Scientist: The target is a cytidyltransferase-like domain-containing protein from a Candidatus Pacearchaeota archaeon.

Target sequence: MLNSGINEIVGFTNGCFDVLHVGHLKLFQFIKENCDILIVGIDSDRRVKELKGDNRPVNCEKDRALMLESLVSVDRVYIFDSEDALTTLVKNVNPDLMVVGADYKDKRVIGSEHAKKLIFFEKINGYSTTKIMESASGG

Starting minibinder: MAYKFSRRDAFEVEDRARELAAENDKDKSSVVVNFEENDEGEVTGTILLMKENPGQLKVRAVTGYSESEAKAKLLELVEEIYQ

This is the structural model for those sequences.
Amino acid sequence: MLNSGINEIVGFTNGCFDVLHVGHLKLFQFIKENCDILIVGIDSDRRVKELKGDNRPVNCEKDRALMLESLVSVDRVYIFDSEDALTTLVKNVNPDLMVVGADYKDKRVIGSEHAKKLIFFEKINGYSTTKIMESASGG
Amino acid sequence: MAYKFSRRDAFEVEDRARELAAENDKDKSSVVVNFEENDEGEVTGTILLMKENPGQLKVRAVTGYSESEAKAKLLELVEEIYQ
């Protein structure tokens, strides 16, 4: 290693992560298997409402952060409320690897210019917040 | 050799900030700490406050002769920010 005694591999991902499901857990486990420190950025409540409508998020940002930080795979959660904030967050994290969903392959990945490596993760079919809520309603 | 700071040093400062915010019933989320070295070997530590004002970022910075000194100054600054 050529770095001055610091060998920690830092992984980063971001998203809403509203109602947690197994797909989220598989993502975090995948990243943590490839890094020493997993940092997760989550959209603020206001940003989620801008992106997904007024009926979201189901869980407020404080609760989403607490739930994520309680996972063994996740070392730190930060909340951001804009593209500029996310870009600045990724710059300050300076991750060795950044992992986003494969549906972003043809889109600009905000902040990825500050990550050493960008990886696209294929989501596991059958897990979603919508399916969880449909099942709870009996429907 | 390129400078790379300890993420654990950053987390220690962030943890103190989160602790103080909780004690003072203030927003404890989205405090991000970073360290950068300049060409003269001085280390600037920054505290990024990502949600203090919605849609705005606030940055506070200190400079020390080392990461350890900058970290100590940041810990002092955190006491001021969240008190």

Colleague: All structures and binding effects here are computed, not measured.

Scientist: Is predicted binding stronger or weaker for the binder variant p.Arg7Ser + p.Asn34Thr?

Colleague: Much weaker, so the starting design remains the current lead. In the binder's first helix, Arg7 lies against target Ile37 and hydrogen-bonds to the backbone of Asn92 and Val93, while binder Asn34, on the first strand, grazes Asn92. Serine probably lacks arginine's reach, but the variant cannot be placed reliably, and either mutation could be responsible.

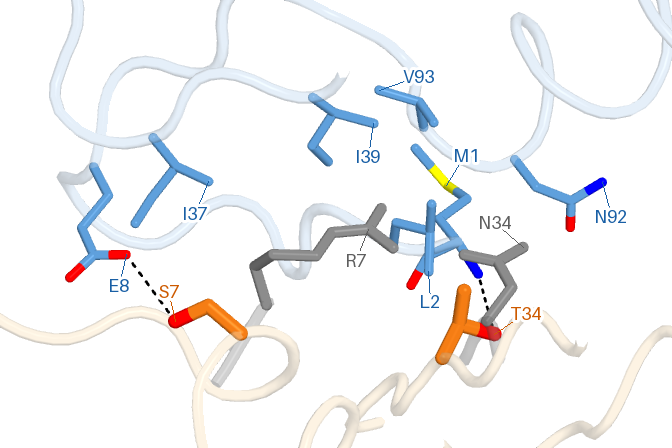
p.Arg7Ser + p.Asn34Thr near target Ile37, Asn92 and Val93, with old side chains gray, new ones orange and target residues blue. These views use one predicted model apiece and draw its polar contacts as dashes; the text follows the consensus of the predictions, so the two can differ.

Scientist: If p.Arg7Val + p.Ser30Val were the only differences from the current lead, would binding stay the same?

Colleague: No, it is predicted to decrease. Val7 meets target Val10 and Ile37 but lacks arginine's hydrogen bonds. In a binder loop, Val30 still touches target Ile79 but loses serine's bond to its backbone. Nonpolar contact apparently fails to replace these polar links.

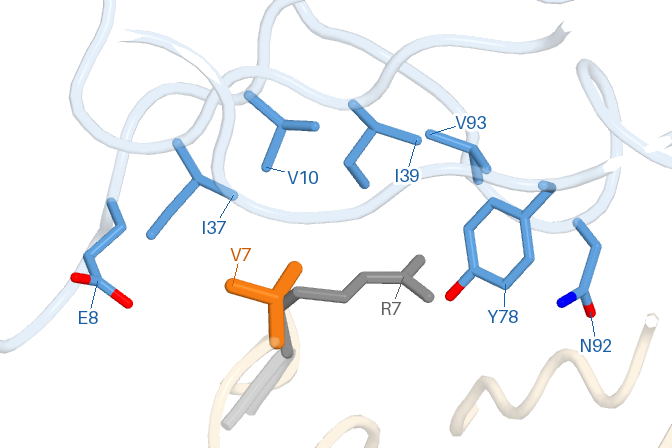
p.Arg7Val near target Val10, Ile37, Asn92 and Val93.

Scientist: Should p.Asp15Lys + p.Val31Lys go into affinity maturation?

Colleague: No, the pair is predicted to undermine binding severely. Binder Asp15, on the first helix, forms a salt bridge with target Arg76, and strand residue Val31 brushes target Tyr78. No dependable bound arrangement emerges, plausibly because the added positive charge repels Arg76.

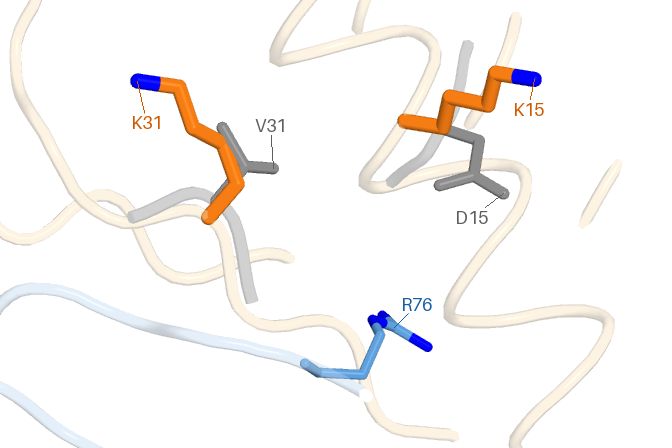
p.Asp15Lys + p.Val31Lys with target Arg76.

Scientist: Will p.Asp15Glu let the binder engage the target more strongly?

Colleague: No, far less strongly in the prediction. Glutamate keeps the charge and adds just one methylene, yet the salt bridge to target Arg76 dwindles to a glancing contact. The acid's exact placement seems to matter.

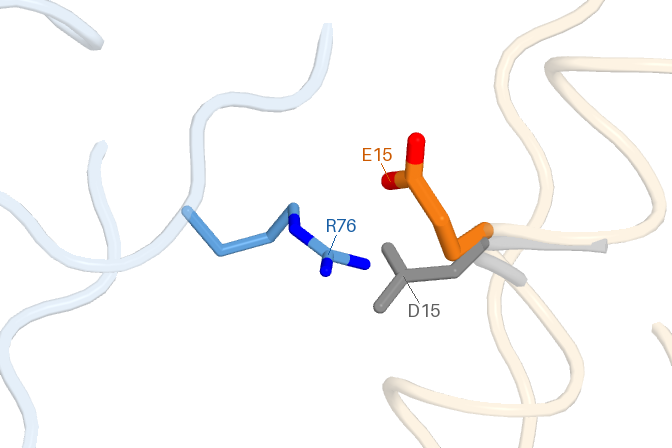
p.Asp15Glu beside target Arg76.

Scientist: Which word fits the modelled binding of p.Glu14Asp + p.Arg18Gln, stronger or weaker?

Colleague: Weaker, by a lot. Both sit on the binder's first helix. Glu14 pairs with target Arg76 and hydrogen-bonds to Tyr78. Binder Arg18 forms a salt bridge with target Glu69 and bonds to the Val77 backbone, despite lying against the like-charged Arg76. Shortening the acid and neutralizing the base could each disrupt this network, though the variant's position is too uncertain to tell.

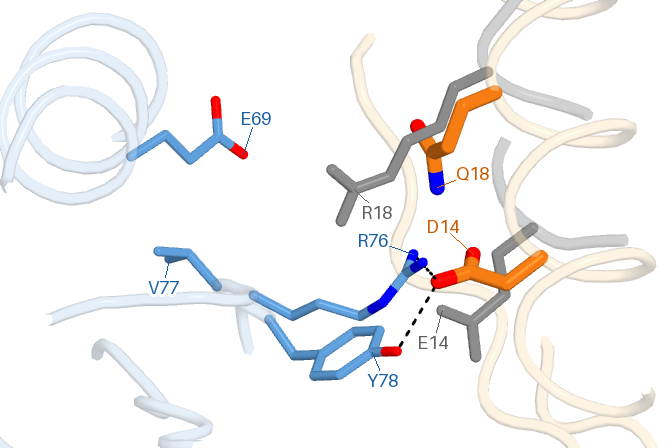
p.Glu14Asp + p.Arg18Gln among target Glu69, Arg76, Val77 and Tyr78.

Scientist: With only p.Met1Gln + p.Glu14Gln changed, would binding hold steady?

Colleague: No, it is expected to drop sharply, and no trustworthy complex is found. Binder Met1, at the chain's start, has no lasting target contact, so suspicion falls on position 14. Glutamine has glutamate's length but no charge to pair with target Arg76.

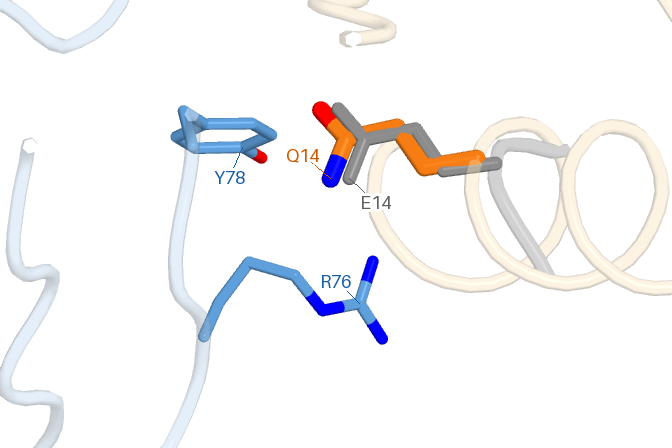
p.Glu14Gln near target Arg76 and Tyr78, with the variant overlaid on the earlier design's pose.

Scientist: Does p.Met50Leu belong in the affinity-maturation round?

Colleague: Yes, it boosts predicted binding and becomes the current lead. This binder loop residue faces a hydrophobic patch, where methionine touches target Phe80, Ala85 and Leu89. Leucine keeps Ala85 and Leu89, and being less flexible may settle there more cheaply. Elsewhere, binder Ser6 gains a hydrogen bond to target Glu8, and binder Arg7 trades its bond to Asn92 for one to Tyr78.

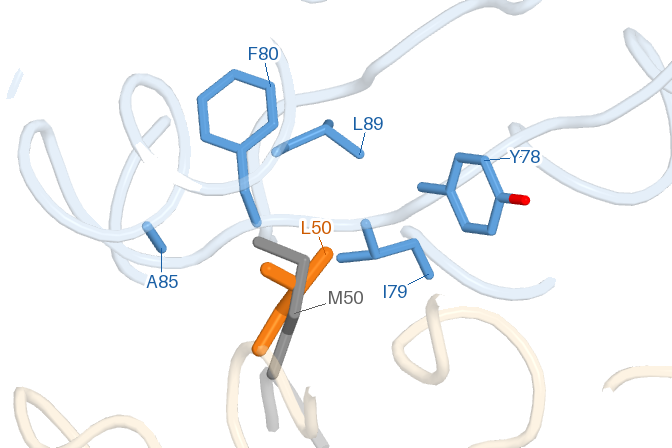
p.Met50Leu facing target Phe80, Ala85 and Leu89.

Scientist: Will p.Arg7Tyr + p.Lys51His tighten the binder's hold?

Colleague: No, the modelled hold is much looser. Tyr7 rests against target Val10 and Ile39, but the position's hydrogen bonds to Glu8 and Tyr78 disappear. In the binder loop, His51 offers target Glu61 a hydrogen bond where lysine made a salt bridge. Either loss could contribute.

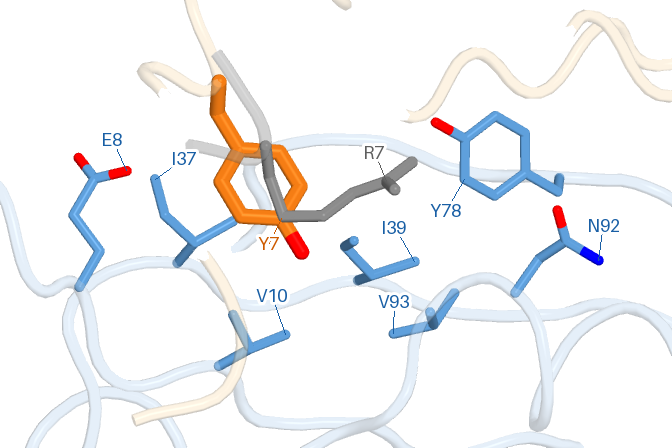
p.Arg7Tyr near target Glu8, Val10, Ile39 and Tyr78.

Scientist: Stronger or weaker: what is predicted for p.Leu57Phe + p.Arg60Tyr?

Colleague: Stronger, and both mutations join the current lead. Binder loop residue Leu57 touches Ala85 and Thr88 on a target helix, and phenylalanine's broader ring extends that to Asp84. Position 60, on the binder's third strand, has no persistent target contact either way. The ring is the likelier contributor, though the two are not tested apart.

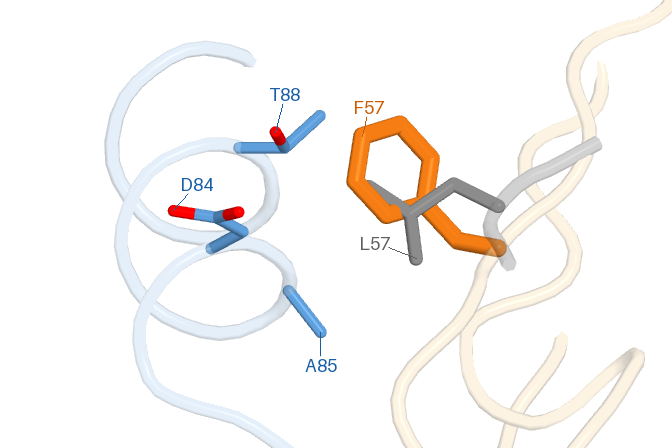
p.Leu57Phe against target Asp84, Ala85 and Thr88.

Scientist: Would binding be unchanged if p.Ser30Gly were the sole difference?

Colleague: No, the computed decrease is large. In the current lead, binder Ser30 only skims target Ile79, as does glycine, so local contacts don't explain it. Glycine may make the loop too flexible.

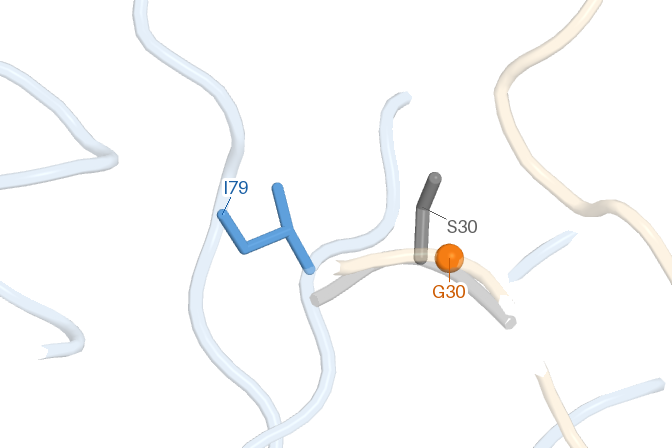
p.Ser30Gly beside target Ile79.

Scientist: Should p.Asp15Asn + p.Thr46Ile go forward for maturation?

Colleague: No, they look very damaging to predicted binding, and the docking becomes unreliable. Asparagine matches binder Asp15 in size but cannot form its salt bridge with target Arg76. Binder Thr46, on the second strand, hardly reaches target Asn92, so the lost charge is the more plausible cause.

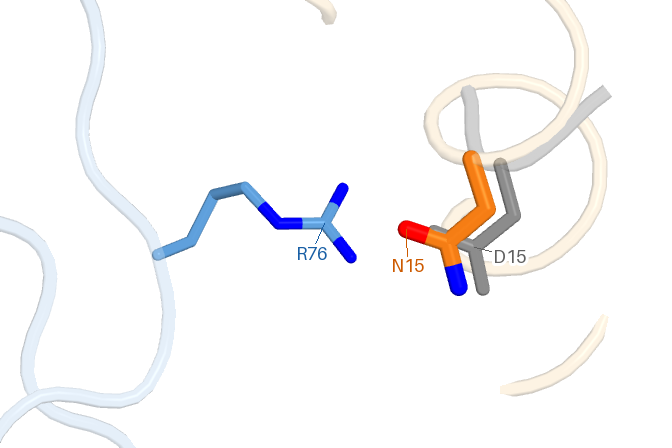
p.Asp15Asn near target Arg76, with the variant overlaid on the earlier design's pose.

Scientist: Will the binder engage more strongly with p.Phe57Ala?

Colleague: No, less strongly, by prediction. The ring's contacts with target Asp84, Ala85 and Thr88 vanish, and binder Leu50 also loses touch with Ala85. This suggests the position needs enough bulk to reach the target helix.

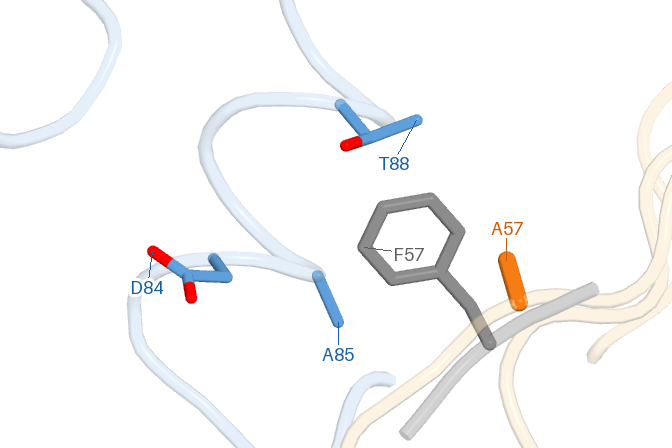
p.Phe57Ala opposite target Asp84, Ala85 and Thr88.

Scientist: Pick the word for the expected binding of p.Leu48Ile + p.Glu52Tyr: stronger or weaker?

Colleague: Stronger, making this the current lead. On the binder's second strand, Ile48 keeps leucine's contact with target Thr88 and adds Asn92, and isoleucine's branching generally suits strands. Binder loop position 52 makes no stable target contact before or after, though nearby Leu50 now meets target Tyr78. Neither mutation can take the credit alone.

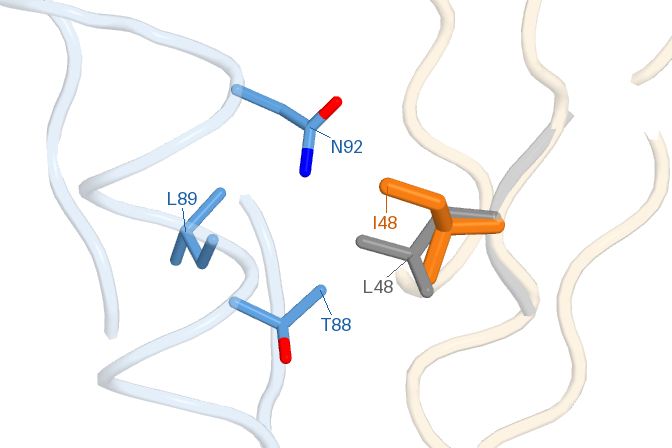
p.Leu48Ile near target Thr88, Leu89 and Asn92.

Scientist: If only p.Asp9Ser differed from the current lead, would binding remain the same?

Colleague: Yes, about the same in the prediction, so the lead keeps Asp9. This first-helix residue just brushes target Ser4, and serine makes no regular contact. The acid seems peripheral.

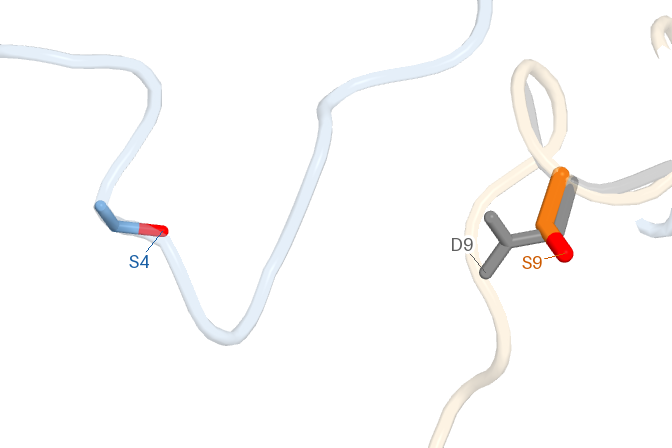
p.Asp9Ser near target Ser4.

Scientist: Is p.Phe11Ile + p.Val31Ala one for the maturation round?

Colleague: No, it cuts modelled binding heavily. From the binder's first helix, Phe11 spans target Ile37, Ile39 and Arg76, whereas isoleucine reaches only Arg76. Binder position 31 stays in marginal contact with target Tyr78. Uncovering the target's isoleucines probably matters most, though alanine could also destabilize the binder's strand.

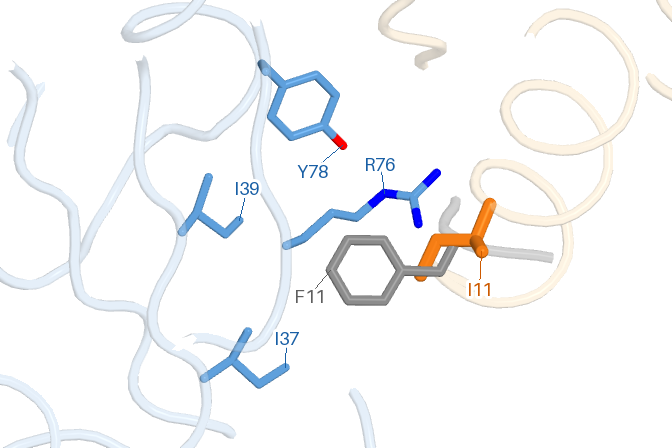
p.Phe11Ile facing target Ile37, Ile39 and Arg76.

Scientist: Will p.Ser6Gln + p.Thr46Ile give firmer engagement?

Colleague: No, predicted engagement is weaker. Just before the binder's first helix, Ser6 touches target Ser4 and hydrogen-bonds to Glu8. The longer glutamine bonds to Asn7 and the Glu8 backbone instead, while binder Lys4 and Arg7 lose their bonds to Glu8, so it may displace its neighbours. Binder Ile46, like threonine, only grazes target Asn92, and its share is unclear.

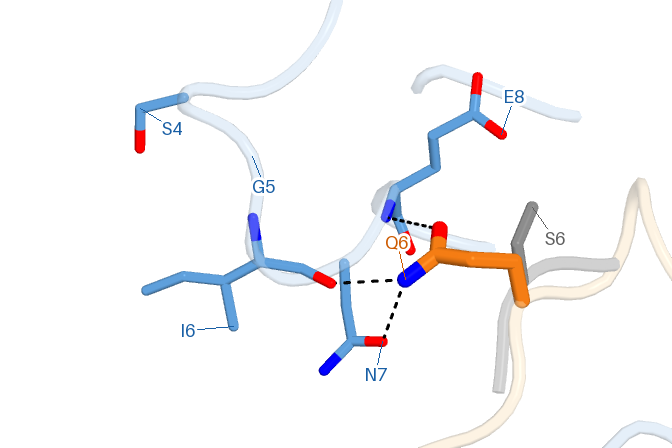
p.Ser6Gln near target Ser4, Asn7 and Glu8.

Scientist: Does p.Arg7Trp + p.Pro54Tyr come out stronger or weaker?

Colleague: Far weaker in computed binding. Trp7 covers target Val10, Ile37, Ile39 and Val93, but the hydrogen bonds to Glu8 and the Asn92 backbone go. Binder loop residue Pro54 rests against target Arg46, which tyrosine scarcely contacts. Extra hydrophobic surface again seems a poor trade for arginine, although losing proline's rigidity may also count.

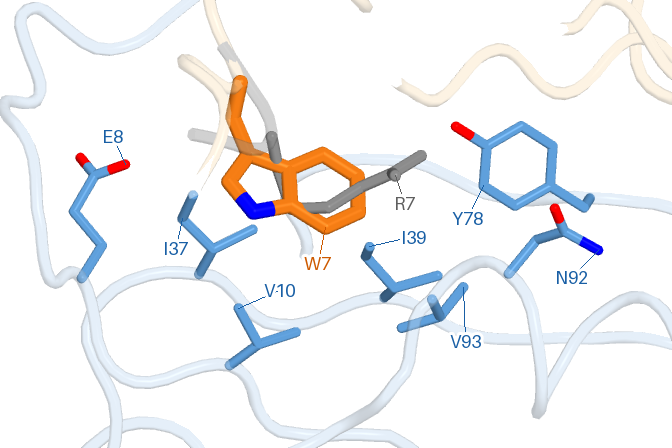
p.Arg7Trp among target Glu8, Val10, Ile37, Ile39, Asn92 and Val93.

Scientist: Would p.Glu14Ala alone leave binding as it is?

Colleague: No, a steep fall is predicted, with no convincing placement on the target. Alanine can supply neither the salt bridge to target Arg76 nor the hydrogen bond to Tyr78. As a lone mutation, it shows that the prediction depends on binder Glu14.

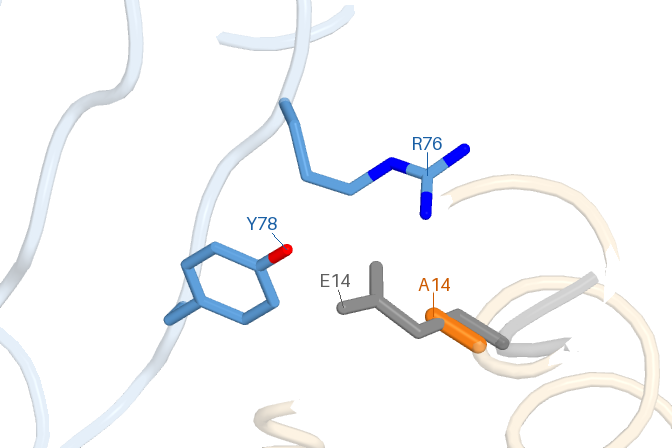
p.Glu14Ala near target Arg76 and Tyr78, with the variant overlaid on the earlier design's pose.

Scientist: Which design is best overall?

Colleague: The one carrying p.Leu48Ile + p.Met50Leu + p.Glu52Tyr + p.Leu57Phe + p.Arg60Tyr. Its predicted binding is far better than the start's, and its interface is modelled with confidence.

Final sequence: MAYKFSRRDAFEVEDRARELAAENDKDKSSVVVNFEENDEGEVTGTIILLKYNPGQFKVYAVTGYSESEAKAKLLELVEEIYQ

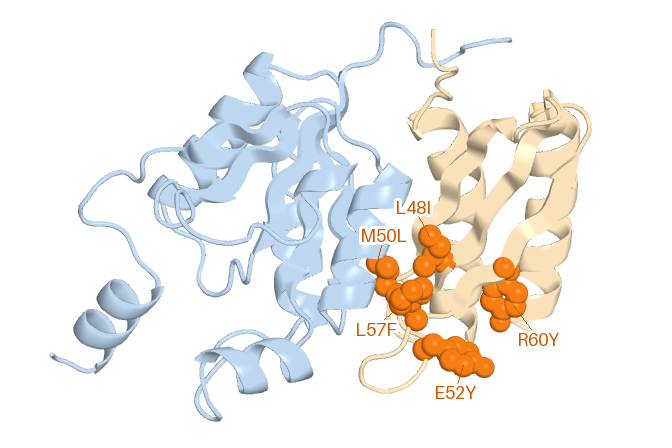
The whole final complex, with the target pale blue, the binder pale orange and side chains differing from the start as orange spheres.

Scientist: So what does this target want from a binder?

Colleague: The predictions favor a first helix that presents Glu14 and Asp15 to target Arg76, with Phe11 covering target Ile37 and Ile39. They also favor keeping binder Arg7 for its hydrogen bonds, and binder Arg18 and Lys51 opposite target Glu69 and Glu61, though those changed only in paired mutations. Along the target helix from Asp84 to Asn92, they favor substantial hydrophobic side chains: binder Ile48, Leu50 and Phe57.

Avoid neutralizing or resizing the acids at binder positions 14 and 15, trading Arg7 for a hydrophobic residue, shrinking Phe11 or Phe57, or putting glycine at position 30.